User: The target is UPF0235 protein EXQ93_01820 from an Alphaproteobacteria bacterium.

Target sequence: MPSGPCTATKDGVLIGFHLQPRASKPGPGPIATDSSGHGVLKARVPAPPTDGRANAALCEMIAKQLGVPKTQVRIERGETSRHKTVLVEGDLLGRCEAWLRDLAG

Starting nanobody, numbered sequentially along the chain: QVQLQESGGGLVQAGGSLRLSCTASGRTSSIVIMGWFRQAPGKEREFVATVVWVIDFTDYADSVKGRFTISRDNAKNTVYLQMNSLKPEDTAVYYCAADTEVTSPRRTDYKYWGQGTQVTVSS

This is the structural model for those sequences.
Amino acid sequence: MPSGPCTATKDGVLIGFHLQPRASKPGPGPIATDSSGHGVLKARVPAPPTDGRANAALCEMIAKQLGVPKTQVRIERGETSRHKTVLVEGDLLGRCEAWLRDLAG
Amino acid sequence: QVQLQESGGGLVQAGGSLRLSCTASGRTSSIVIMGWFRQAPGKEREFVATVVWVIDFTDYADSVKGRFTISRDNAKNTVYLQMNSLKPEDTAVYYCAADTEVTSPRRTDYKYWGQGTQVTVSS
């Protein structure tokens, strides 16, 4: 069974993303898989991919969607790649999974 | 390429049960959602049930809730539709469908489709 986009860790929740910068219709979704078959959430941001602006926009979107401060959201892996792992600090796996279910519905 | 093969259709009396199976083969690691649709003669294809592979999500058409259950067996790349308390209006060709993205589970333009299996419920 492929793993889902969200994984609990001691520091918080890791969420796998595939980022699309320069998007005219920003927003999360759809849910898909990466090349290894792991679940990821596609994310569209309006910002360009340069100078960390797309990464900042992604973290801001996640913070807004989950109702957490932006300071609790950071890129853990894939700083220069469209395939990213984002850490959301806190015991938030349940909230993250509920968010994914809402996006699927 | 993904191929879907349905089985388990047949003739059953009203009130009876059937279990449909759909086995996926080929490049199945990219599949994130599978579901069932049905089409009766002279009607449009309609959504029945869906399950997402990578999160805990299922959905059912109102007309089948409480009577039908979708489930999966990951080891066999197979999705099942258990159909209980069958009614004559459930008579249709049932199609298995699958996709690589979860955009709208009830849409009818899934990327991959099976050939269909006939279910006939006699009164």

Reply: All structures and outcomes here come from a prediction model, and real binding may differ.

User: The first trial is S30T/E101A/T103L in the binder. What happens?

Reply: S30 in CDR1 grazes target T33. In CDR3, E101 and T103 lie against target P30, and E101 forms a salt bridge with target K42. Predicted binding is much weaker, so the starting design remains the current lead. T30 gains a backbone hydrogen bond to target T33, and A101 and L103 still meet target P30, but the salt bridge disappears and binder V54 leaves target G39. The lost charge pair is a likely cause, though the replacements cannot be judged separately.

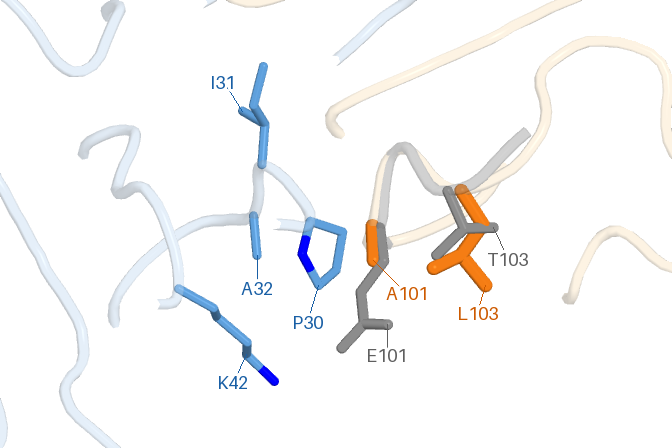
E101A and T103L near target P30 and K42, with old side chains in gray, new ones in orange and target residues in blue. In every panel, a dashed line is a polar contact in that particular model; a bond that most other predictions lack is treated as absent in the text.

User: What about V102Y?

Reply: V102 in CDR3 makes a backbone-to-backbone hydrogen bond with target I31 and nestles against target I31 and A104. With tyrosine, the design ranks far worse. Y102 keeps the backbone bond and reaches target R101, hydrogen bonding to its backbone, but loses target A104. Binder V54 gains a backbone bond to target G4, while F57 loses target A104 and G105, and V32 loses target T33. The ring probably needs more room than the site offers.

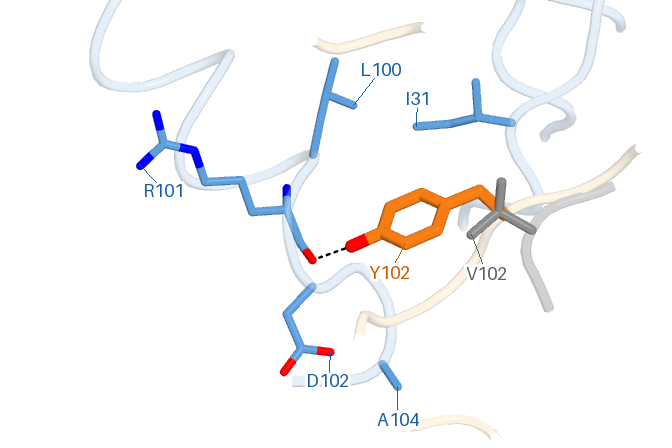
V102Y beside target I31, R101 and A104.

User: How does S30L/I55T/T103P fare?

Reply: S30 brushes target T33, I55 in CDR2 rests on L100 and R101 of a target helix, and T103 sits on target P30. The modelled interface deteriorates sharply, leaving no reliable placement of the binder from which to read contacts. Threonine may weaken the hydrophobic contact with the helix, or proline may distort CDR3, but the cause is unresolved.

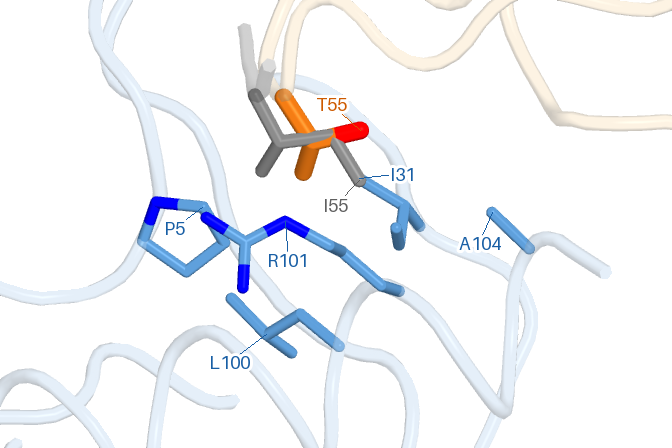
I55T near target L100 and R101.

User: And S29K/W53L/D56R?

Reply: These are all marginal contacts: S29 in CDR1 with target T33 and G37, and in CDR2, W53 with target M1 and P2 and D56 with target R101. The variant is expected to be a stronger binder and becomes the current lead. K29 makes a backbone hydrogen bond to target T33, while L53 only skims target P2 and R56 skims target R101. The new bond may steady CDR1, but no single replacement can take the credit.

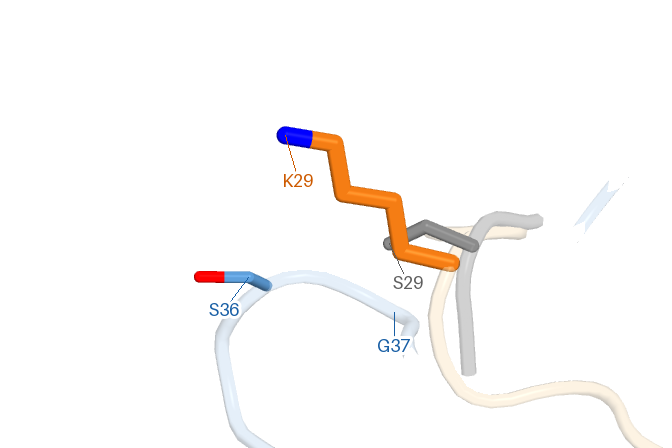
S29K next to target S36 and G37.

User: From there, what does K29S/F57V/V102F do?

Reply: K29 has that bond to target T33, F57 in CDR2 covers target R101, A104 and G105, and V102 holds target I31 and A104. This combination ranks far worse, and the model cannot settle on a binding arrangement. A ring at 102 could crowd the site, as tyrosine seems to, but shrinking F57 or undoing K29 could also matter.

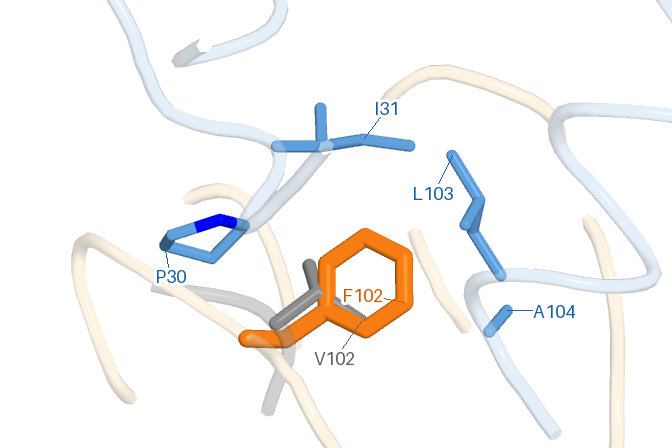
V102F near target P30, I31 and A104.

User: What if the only replacement is F57M?

Reply: F57 spans target R101, A104 and G105, at the end of the helix. Predicted binding is weaker with methionine. M57 keeps target R101 and A104 but loses G105, and binder V54 picks up the backbone bond to target G4. A flexible chain probably covers this surface less well than a flat ring.

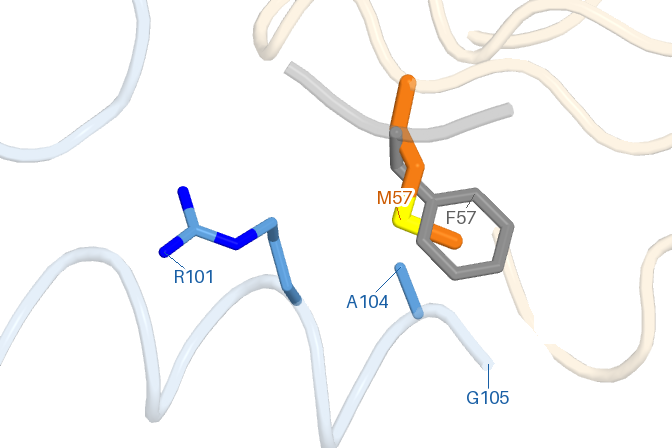
F57M against target R101, A104 and G105.

User: What comes of S30H?

Reply: S30 has only a faint contact with target T33. The modelled interface improves, and this design takes over as the current lead. H30 hydrogen bonds to target T33 and to the backbone of target D34, and lies against target S35. Binder K29 now bonds to the backbone of target S35 and rests on target S36 and G37, although V32 loses target T33. Histidine's longer reach and polar ring seem to suit this stretch, which is rich in hydrogen bonding partners.

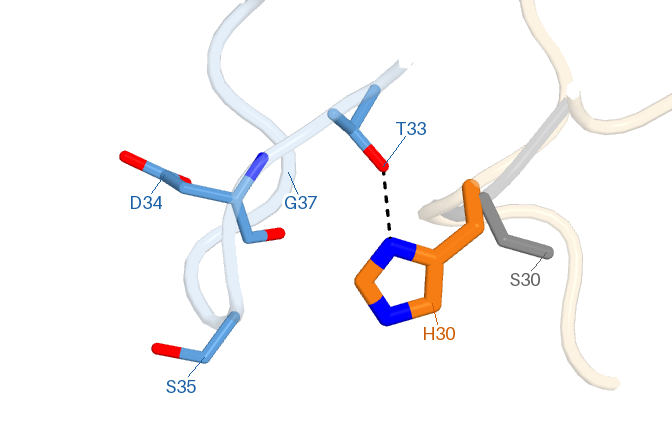
S30H beside target T33, D34 and S35.

User: How about F57Y?

Reply: F57 still lies across target R101, A104 and G105. The design ranks about the same, and the current lead keeps phenylalanine. Y57 touches the same residues, which suggests that the ring does the work and the hydroxyl adds little.

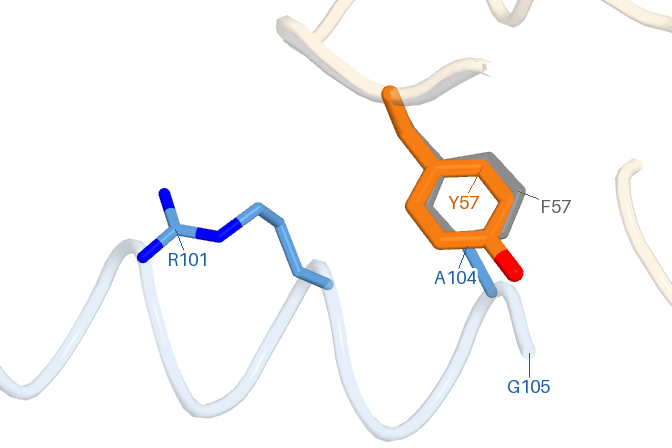
F57Y against target R101, A104 and G105.

User: What is the effect of L53I?

Reply: L53 only grazes M1 and P2 at the target's N-terminus. The isoleucine variant is expected to be a much weaker binder. I53 actually sits more firmly on target P2, so the contacts don't explain the result. Branching next to the backbone might disturb the shape of CDR2.

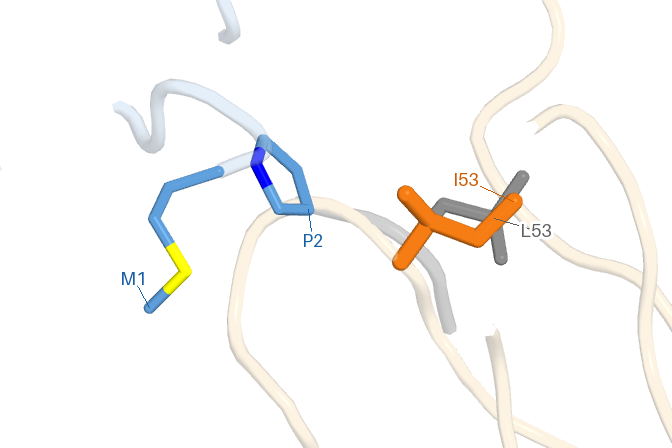
L53I near target M1 and P2.

User: And T103N?

Reply: T103 leans on target P30. Predicted binding is essentially unchanged, so threonine stays. N103 makes the same contact, and either small polar side chain appears to serve.

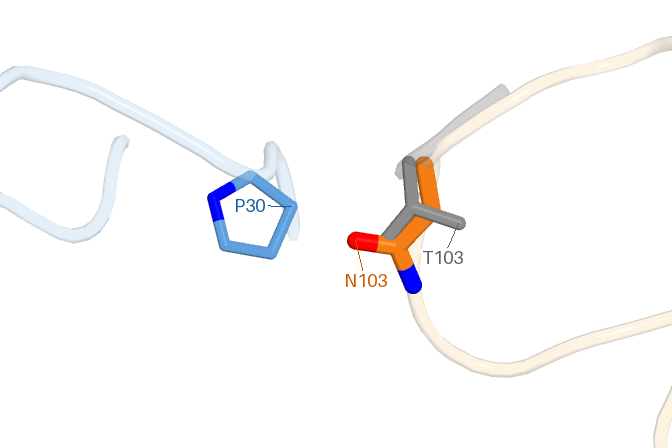
T103N next to target P30.

User: What happens with R56D, restoring the starting residue?

Reply: R56 makes only glancing contact with target R101. The modelled interface holds about level, and arginine is retained. D56 is just as peripheral. Since reversing the charge matters so little here, the earlier gain more likely comes from S29K, W53L or both.

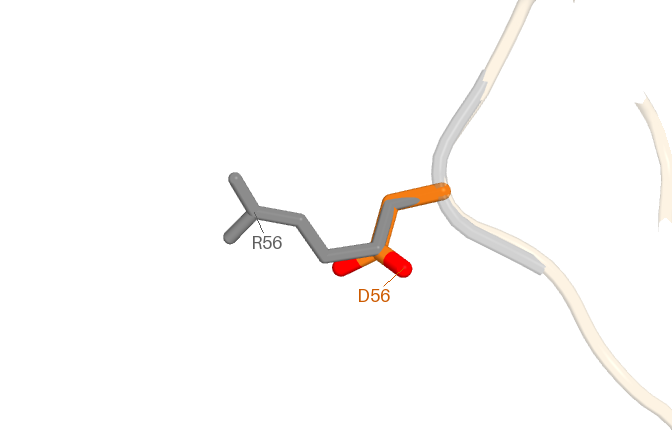
R56D, with no target residue close enough to be drawn.

User: How does I55V do?

Reply: I55 presses against target L100 and R101. With valine, the design ranks worse. V55 keeps target L100 but no longer reaches R101; binder V54 also loses target G39, and K29 loses target S36. Isoleucine's extra carbon probably fills space against the helix and helps seat the rest of the binder.

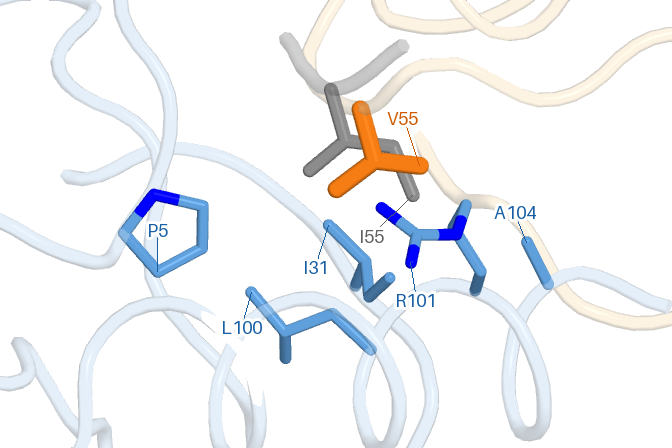
I55V near target L100 and R101.

User: What about V54S?

Reply: V54 in CDR2 fits against target P2 and G39. Predicted binding is far weaker. S54 keeps target P2 and forms a backbone bond with target G4, and binder L53 settles onto target P2, but the contact with target G39 is gone. Glycine has no side chain, so valine can cover the strand closely there, which the smaller, polar serine presumably cannot.

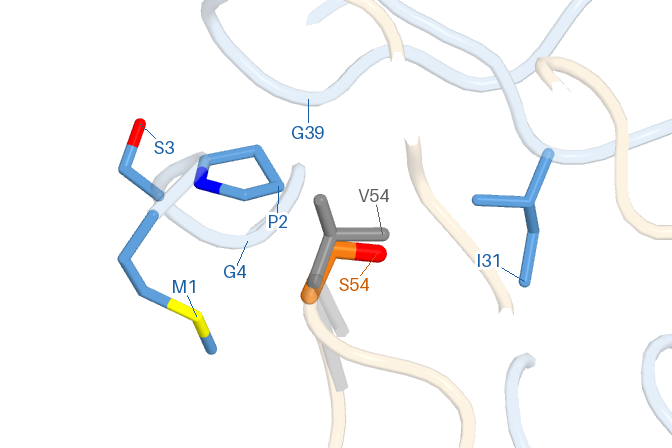
S54 and the valine it replaces in V54S, among target P2, G4 and G39.

User: And V32N?

Reply: V32 in CDR1 sits on target A32. The modelled interface deteriorates severely, and no dependable docking position emerges. With no contacts to inspect, one plausible reading is that a polar amide fits poorly against alanine's methyl group.

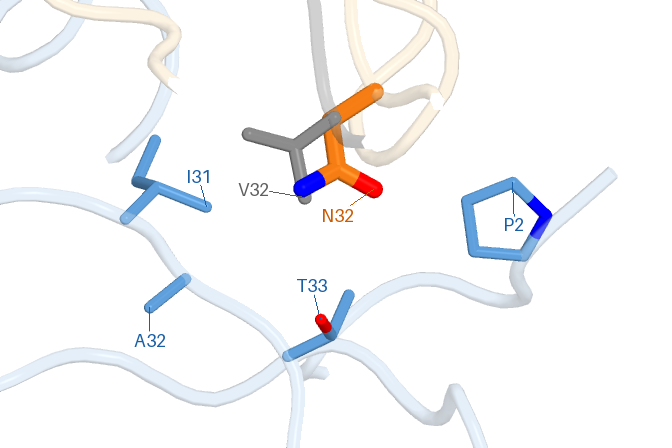
V32N near target I31, A32 and T33.

User: What does I31Y in the binder do?

Reply: Binder I31, in CDR1, has no consistent contact with the target. The variant is expected to be a weaker binder. Y31 brushes target T33, and binder V32 regains its contact there, so the contacts don't account for the decline. Isoleucine may support the loop's own shape.

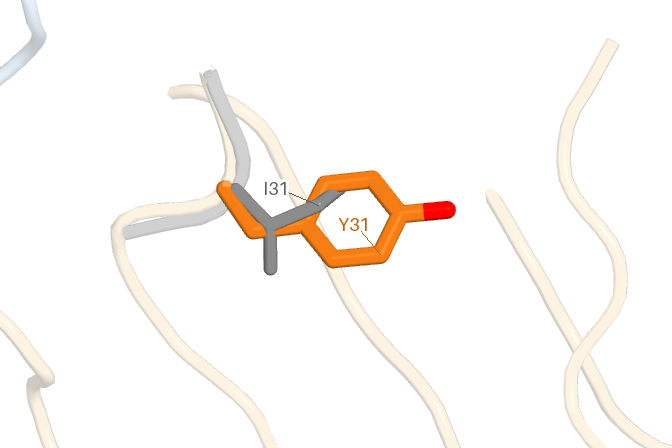
Binder I31Y, with no target residue close enough to be drawn.

User: How does T108G fare?

Reply: T108, in CDR3, makes no lasting contact with the target. The design ranks better and becomes the current lead. G108 makes none either, so any effect is probably indirect. Glycine allows backbone angles that threonine resists, which might help CDR3 present residues 101 to 105.

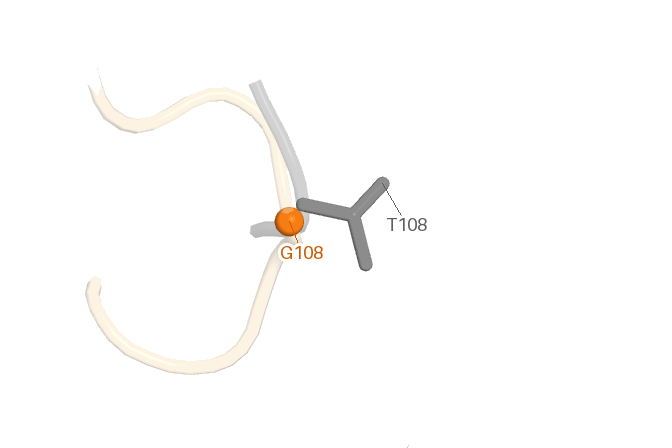
T108G, with no target residue close enough to be drawn.

User: Which design is best overall?

Reply: The one carrying S29K/S30H/W53L/D56R/T108G. It ranks far better than the starting design, and its interface is predicted with confidence.

Final sequence: QVQLQESGGGLVQAGGSLRLSCTASGRTKHIVIMGWFRQAPGKEREFVATVVLVIRFTDYADSVKGRFTISRDNAKNTVYLQMNSLKPEDTAVYYCAADTEVTSPRRGDYKYWGQGTQVTVSS

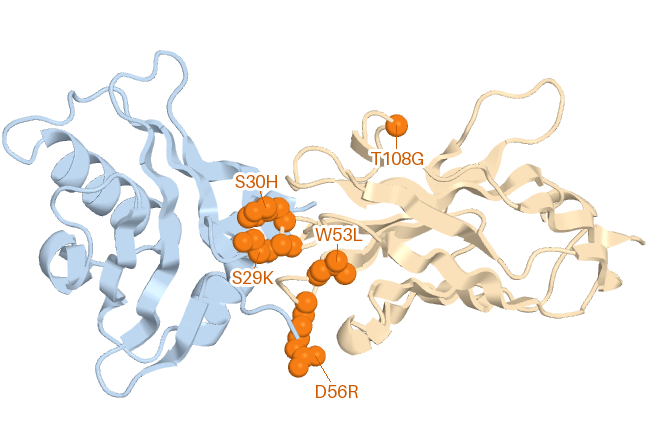
The whole final complex, with the target in pale blue, the binder in pale orange and side chains that differ from the start as orange spheres.

User: What does this target want from a binder?

Reply: The predictions favor a close, mostly hydrophobic fit across the target's strands and C-terminal helix, with polar contacts alongside. In CDR3, a compact V102 pairs with the backbone of target I31 and touches target A104, as does binder P105. E101 offers an acid to target K42, though its removal is tested only with other replacements. Position 103 accepts threonine or asparagine against target P30.

In CDR2, the favored residues are valine at 54 over target G39, isoleucine at 55 against target L100 and R101, and phenylalanine or tyrosine at 57 across target R101, A104 and G105. Position 56 tolerates either charge. In CDR1, V32 supplies a nonpolar contact with target A32, while H30 and K29 hydrogen bond along target T33 to S35, with the clearest evidence for histidine. Positions with little direct contact matter too: the predictions prefer the binder's I31 to tyrosine, L53 to isoleucine and G108 to threonine.

They disfavor a bulky ring at binder position 102, serine at 54, asparagine at 32, a shorter side chain at 55 and loss of the ring at 57. An added hydrogen bond is not enough by itself: every variant that gains the backbone bond to target G4 also loses packing contacts and ranks worse.